Nanobody design against a Knr4/Smi1-like domain-containing protein

The target was a Knr4/Smi1-like domain-containing protein from Comamonas serinivorans.

Target sequence: MGMTVVDDVRRFLADFDARVGGPARVLWPHTACELDAAEAALGMRLPLSYRRFLGEFGGCWAGLDVYGLRNDDLLQSTSMVELTREFLDDGWPLPRPCCVFSIDGAGNPIYFDAVGQVCLFDHDLGQASLLAPDFDALMRDVLT

Starting nanobody, numbered sequentially rather than by an antibody scheme: EVQLVESGGGLVQAGGSLRLSCVASGIISSGSVLAWYRQPPGNERDWVATIYRGNAIYADSVKGRFTVSRDNAKNTLYLQMNSLEPEDTATYYCWDYNRDIWGQGTLVTVSS

Predicted complex (target, then binder):
Amino acid sequence: MGMTVVDDVRRFLADFDARVGGPARVLWPHTACELDAAEAALGMRLPLSYRRFLGEFGGCWAGLDVYGLRNDDLLQSTSMVELTREFLDDGWPLPRPCCVFSIDGAGNPIYFDAVGQVCLFDHDLGQASLLAPDFDALMRDVLT
Amino acid sequence: EVQLVESGGGLVQAGGSLRLSCVASGIISSGSVLAWYRQPPGNERDWVATIYRGNAIYADSVKGRFTVSRDNAKNTLYLQMNSLEPEDTATYYCWDYNRDIWGQGTLVTVSS
Repeated sequence: MGMTVVDDVRRFLADFDARVGGPARVLWPHTACELDAAEAALGMRLPLSYRRFLGEFGGCWAGLDVYGLRNDDLLQSTSMVELTREFLDDGWPLPRPCCVFSIDGAGNPIYFDAVGQVCLFDHDLGQASLLAPDFDALMRDVLT
Repeated sequence: EVQLVESGGGLVQAGGSLRLSCVASGIISSGSVLAWYRQPPGNERDWVATIYRGNAIYADSVKGRFTVSRDNAKNTLYLQMNSLEPEDTATYYCWDYNRDIWGQGTLVTVSS
């Protein structure tokens, strides 16, 4: 039986807490109801793997920023719904619908397209690119 | 190889302030998680604070008195320590979580 991405994230977070001598961060697991409301606000379904992540951890830093509706203290106090709205309102050429759930080190949005692929809009190139086929693939790459 | 070097430690009277620096010999990426720890004489190393980009979390014992910050252009991590107490006496270390490297430490002594 192979390790799930949720198992890998759980181990990552536990290692961080052990090094700081106890729980350093408060996590905010999301309910299905909250995630359904987020889907309604975004106009799209969220990938099941991302819903599973948020259901257990909420938004948190897990090797990269993973924004949810409420996040741990290492992330900005925002939501993936608000991030998506802000990038679209600022004129970034993202698909509609999409869900911006992360930001890279240069401030570029990382988002799900309507079919759950993980994309980056690279400001320097002025182009979108595929980062990973899905959320699980992205997280496995980040955590290894 | 990146090395971390702390400085700014010294003797200070209770109620005083010190600013510690941790300079990296190489580039610290914006995605690095950086931290301060301290080791009181004869005791284990205790976590003080962690910073990720512009966001920091603190141990309860230092909240409101200590502030961590970073200057990416100088590859430097700072710890501003105010309202120092004798219990803050320790060797202070910086730590890069991503590389798992430690500095050699700087001693802070707070006298009553």

All structures and binding effects described here were computed, and none was measured.

Trial 1. Arginine in place of the binder's Tyr52 (CDR2), with histidine in place of Tyr97 (CDR3), gave a large predicted loss. Tyr52 had hydrogen-bonded to the target's Trp61 and Asp65 and rested against Leu74 and Leu75, while Tyr97 had lain against target Phe16, Arg19 and Trp61. The variant could not be placed reliably. Disturbing two ring contacts around Trp61 was a plausible cause, though the replacements could not be judged separately.

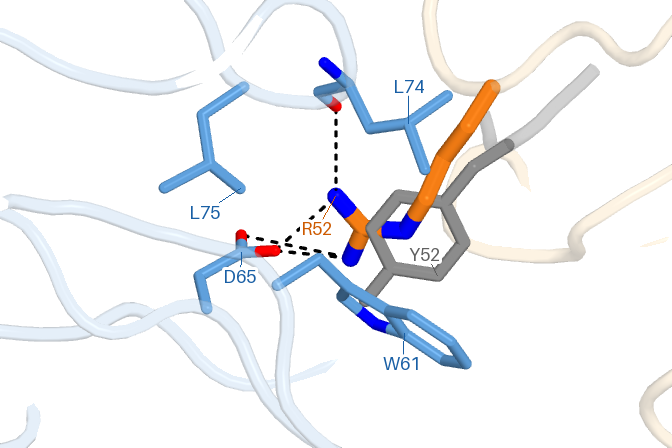
Arginine (orange) in place of Tyr52 (gray), with target residues Trp61, Asp65, Leu74 and Leu75 in blue. The close-ups each come from a single predicted structure, whose polar contacts are dashed; the discussion ignores those that don't recur across predictions.

Trial 2. Tyrosine in place of Arg53 in CDR2 was computed to be strongly unfavorable. The arginine had formed a salt bridge with the target's Asp65, which a neutral ring could not reproduce. No dependable binding arrangement emerged, suggesting that the charge pair helped anchor the loop.

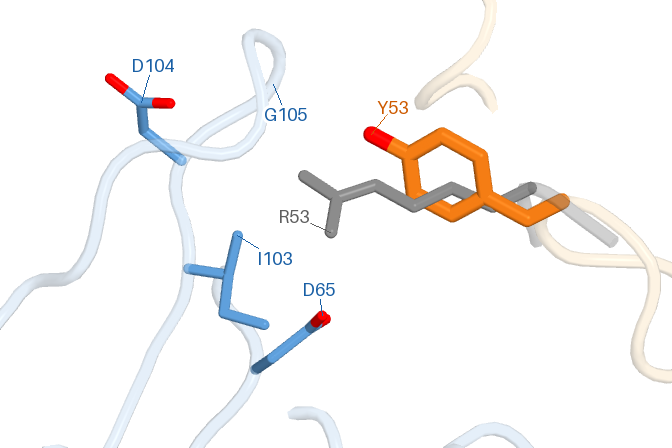
Tyrosine in place of Arg53, near target Asp65, Ile103, Asp104 and Gly105.

Trial 3. Histidine in place of Tyr52 brought a predicted gain and became the current lead. It kept the hydrogen bond to target Asp65 and the contacts with Trp61 and Leu74, but gave up the hydrogen bond to Trp61 and the contact with Leu75. The shorter contact list did not itself explain the gain; the smaller polar ring may have fitted more comfortably.

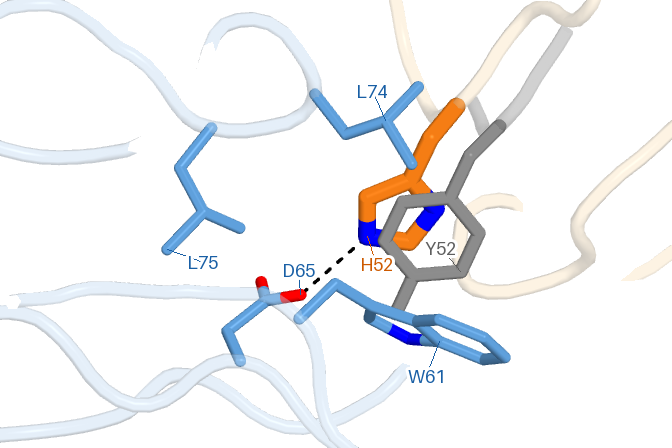
Histidine in place of Tyr52, among target Trp61, Asp65, Leu74 and Leu75.

Trial 4. With glutamate in place of Asn55 (CDR2) and glutamine in place of Asp100 (CDR3), the predicted loss was large. Asn55 had leaned on target Leu74, and Asp100 had made a salt bridge with target Arg19. The variant's position on the target was left uncertain. Either removing that charge pair or adding a negative charge near the target's Asp73 could have been responsible.

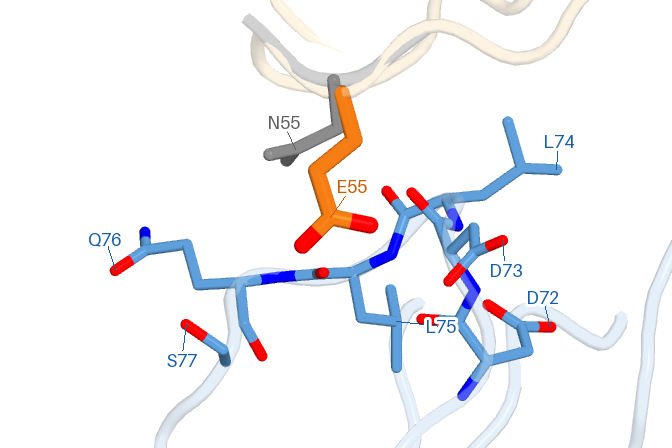
Glutamate in place of Asn55, overlaid on the earlier design's pose beside target Asp73, Leu74 and Leu75.

Trial 5. Asparagine in place of His52, together with proline in place of Asn55, was computed to be unfavorable. Asn52 still reached target Asp65 and Leu74 but not Trp61, and Pro55 touched Asp73 instead of Leu74. The binder's Arg53 and Gly54 gained backbone hydrogen bonds with Leu74, while its Ser30 and Arg53 lost their bonds to the backbone of target Gly105 and Ile103, respectively. Proline's rigidity may have reshaped CDR2, but its effect was not isolated.

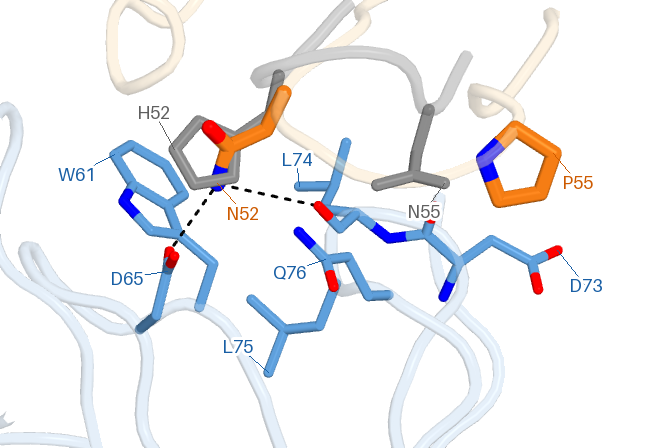
Asparagine in place of His52 and proline in place of Asn55, with target Trp61, Asp65, Asp73 and Leu74.

Trial 6. A predicted gain followed from leucine in place of Gly31 in CDR1, and the replacement was carried forward. Glycine had only grazed the target's Gly105, whereas leucine settled against it. A nonpolar side chain can cover the backbone that a glycine leaves exposed, and this apparently outweighed the loss of a hydrogen bond from the binder's Arg53 to the backbone of target Asp104.

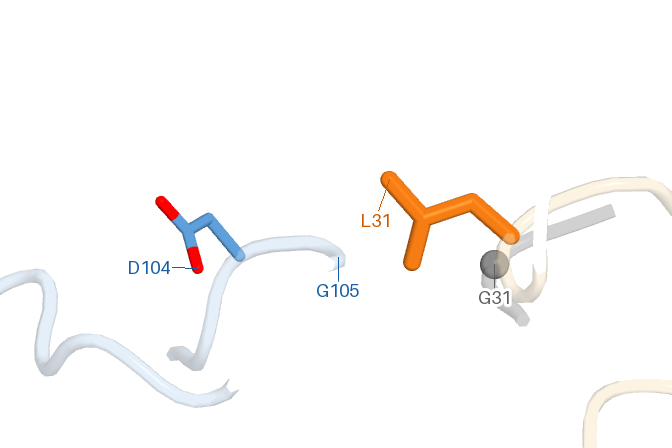
Leucine in place of Gly31, next to target Asp104 and Gly105.

Trial 7. Isoleucine in place of Val33 (CDR1) and histidine in place of Asn98 (CDR3) were together computed to be favorable, and both entered the current lead. Valine had touched only Trp61 on the target, while the longer isoleucine also reached Phe16. His98 lay against Trp61, where asparagine had made no lasting contact. In the binder's framework, Tyr37 moved its hydrogen bond from the backbone of target Arg19 to that of Val20, and Trp47 traded target Ala24 for Gly22. Fuller coverage of the two aromatic residues probably helped, though the credit could not be divided.

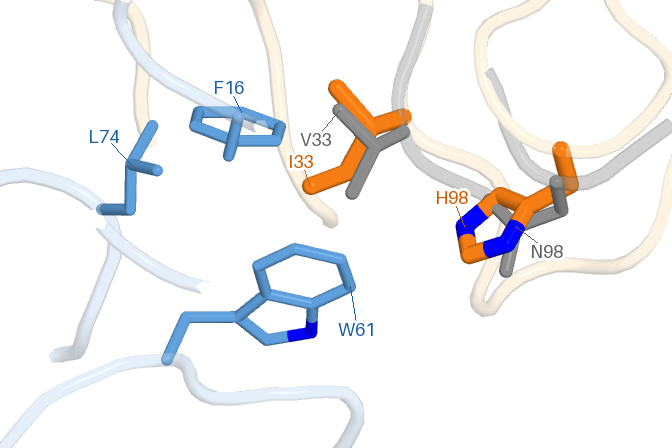
Isoleucine in place of Val33 and histidine in place of Asn98, with target Phe16, Trp61 and Leu74.

Trial 8. Asparagine in place of His52, this time with serine in place of Gly54 in CDR2, produced a predicted gain, and the pair was kept. Asn52 retained the histidine's contacts with target Trp61, Asp65 and Leu74. It also added a hydrogen bond to the Leu74 backbone, while the binder's Asn55 lost one there. An amide can both donate and accept hydrogen bonds, which may have suited this site. Position 54 had no persistent target contact before or after, so any contribution from serine was presumably indirect.

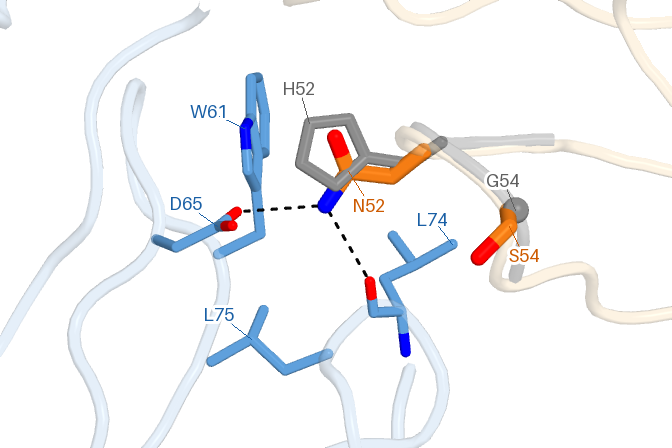
Asparagine in place of His52 and serine in place of Gly54, with target Trp61, Asp65, Leu74 and Leu75.

Trial 9. Alanine in place of Ser32 (CDR1) and histidine in place of Asn52 led to a large predicted loss. Neither serine nor alanine engaged the target consistently. Histidine lacked the hydrogen bond to the backbone of target Leu74, and the binder's Tyr37 no longer rested on target Val20. This was consistent with a preference for Asn52, although alanine might also have unsettled CDR1.

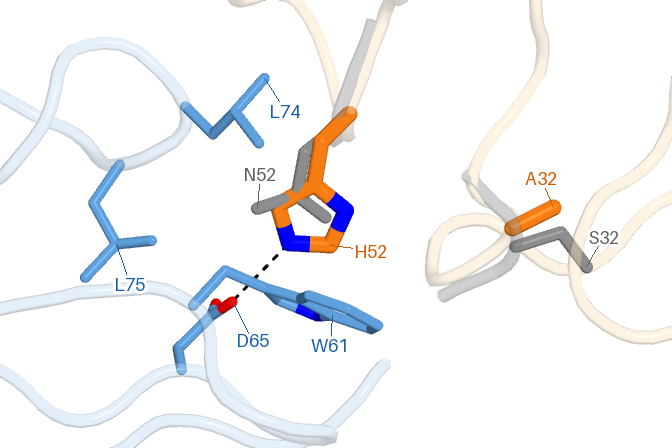
Histidine in place of Asn52 and alanine in place of Ser32, with target Trp61, Asp65, Leu74 and Leu75.

Trial 10. Isoleucine in place of Arg53 was computed to be highly unfavorable. In the current lead, arginine paired with target Asp65 and hydrogen-bonded to the backbone of Ile103 and Asp104. With isoleucine the binder sat differently, touching target Leu64 and making a backbone hydrogen bond with Gly105. As in trial 2, the site appeared to need arginine's positive charge and hydrogen-bond donors.

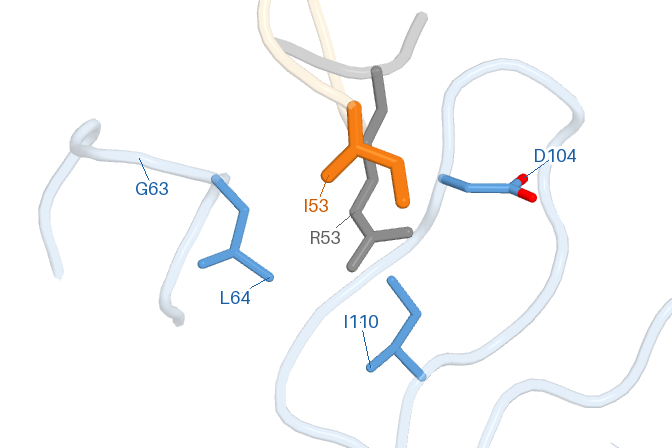
Isoleucine in place of Arg53, with the old binder overlaid on the new pose near target Gly63, Leu64, Asp104 and Ile110.

Trial 11. Valine in place of Ile33, combined with histidine in place of Asn52, caused a large predicted loss. Valine fell short of target Phe16, and histidine again missed the bond to the Leu74 backbone. The binder's Tyr37 regained its bond to the backbone of target Arg19 but lost contact with Val20, and its Trp47 left target Gly22 and Pro23. Either reversal could have contributed.

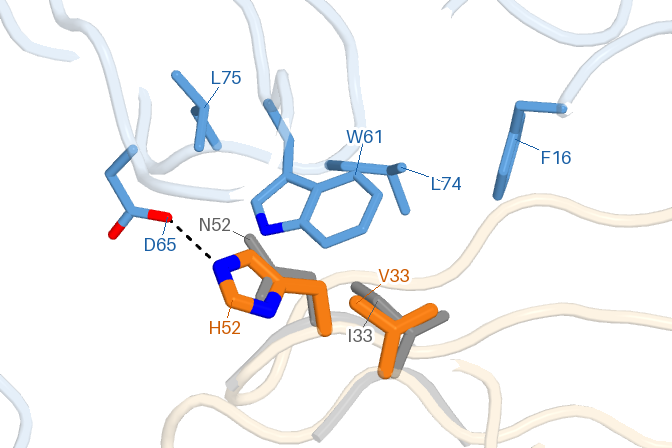
Histidine in place of Asn52 and valine in place of Ile33, with target Phe16, Trp61, Asp65 and Leu74.

Trial 12. For leucine in place of Ile33, the predicted loss was large. Both residues touched target Phe16 and Trp61, so the contacts offered no explanation. The two are the same size but branch at different carbons, which suggested that exact shape mattered.

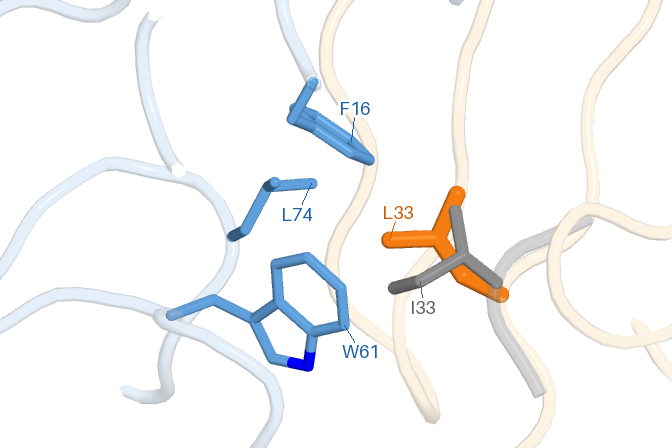
Leucine in place of Ile33, facing target Phe16, Trp61 and Leu74.

Trial 13. Methionine in place of Ile33 was computed to be strongly unfavorable. It kept the contacts with target Phe16 and Trp61 and even extended to Leu74, so lost contacts were not the cause. The flexible, unbranched chain may have fitted less snugly than isoleucine, which seemed to combine enough reach with a branch close to the backbone.

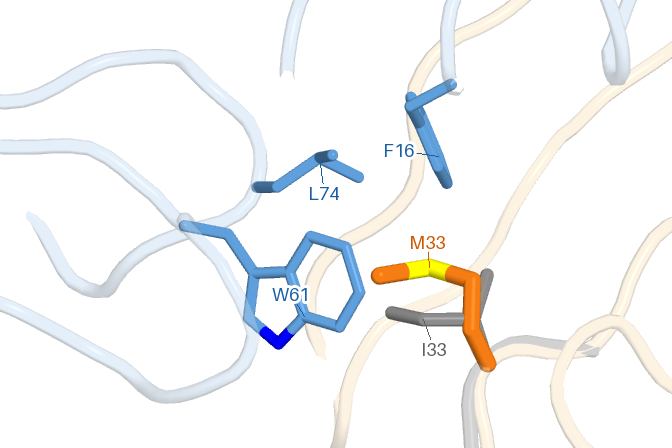
Methionine in place of Ile33, facing target Phe16, Trp61 and Leu74.

Trial 14. Serine in place of Asn52 and valine in place of Asn55 gave a large predicted loss. Asn52 had linked target Trp61, Asp65 and Leu74, and Asn55 had lain against Leu74 and Leu75. No trustworthy model of the complex resulted. Serine may have been too short to bridge these partners, or valine may have strained the loop.

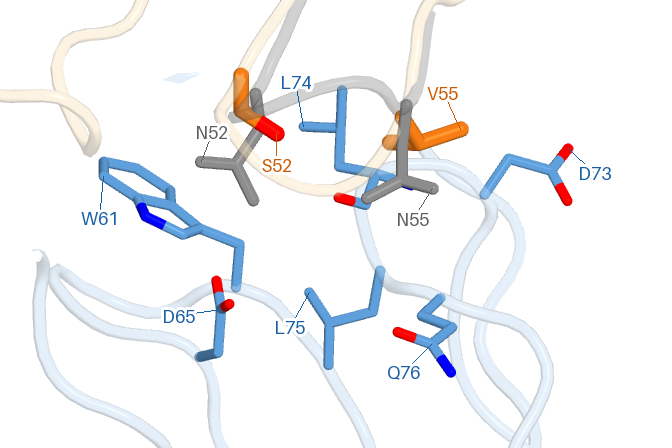
Serine in place of Asn52 and valine in place of Asn55, overlaid on the earlier design's pose near target Trp61, Asp65, Leu74 and Leu75.

Trial 15. Glutamate in place of Asp100 was computed to be unfavorable. It preserved the salt bridge with target Arg19 and also lay along that side chain. The binder's Tyr97 gained a hydrogen bond to Arg19, but its Trp95 lost contact with it. The longer acid may have drawn the arginine away from the tryptophan ring.

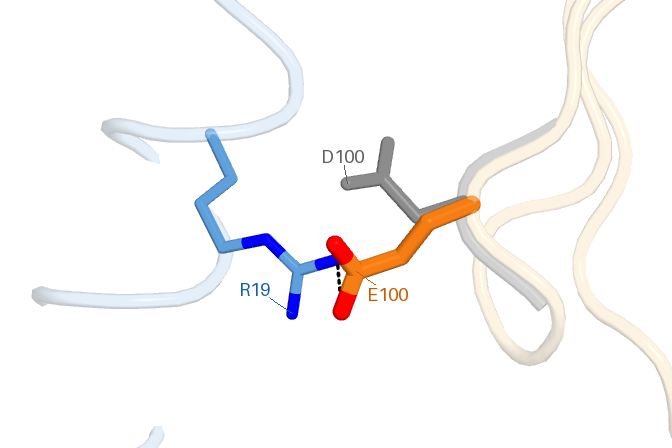
Glutamate in place of Asp100, beside target Arg19.

The best design overall came from trial 8 and differed from the start by Leu31, Ile33, Asn52, Ser54 and His98. It showed a large predicted gain over the starting nanobody, with a confidently modelled interface.

Final sequence: EVQLVESGGGLVQAGGSLRLSCVASGIISSLSILAWYRQPPGNERDWVATINRSNAIYADSVKGRFTVSRDNAKNTLYLQMNSLEPEDTATYYCWDYHRDIWGQGTLVTVSS

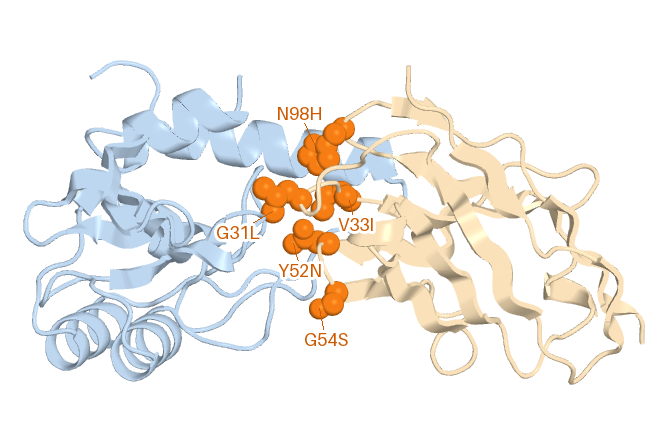
The final complex, with the target in pale blue, the binder in pale orange and side chains that differ from the start as orange spheres.

The predictions favored a binder that covered the target's Phe16 and Trp61 and paired with a charge on either side. Isoleucine at binder position 33, with the rings of Tyr97 and His98, provided the cover. Arg53 answered target Asp65, and the short acid Asp100 answered target Arg19, with Trp95 alongside.

Around target Asp65 and Leu74, the models preferred a compact polar residue at binder position 52, with asparagine in the best combination, supported by Asn55 and Ile57. Leu31 supplied a nonpolar side chain over target Gly105, while framework Tyr37 and Trp47 met target Val20 and the loop after it.

The predictions argued against neutral residues at 53, leucine or methionine at 33, and a longer acid at 100. Valine at 33 and every replacement of Asn55 also fared badly, though those were only tried in pairs.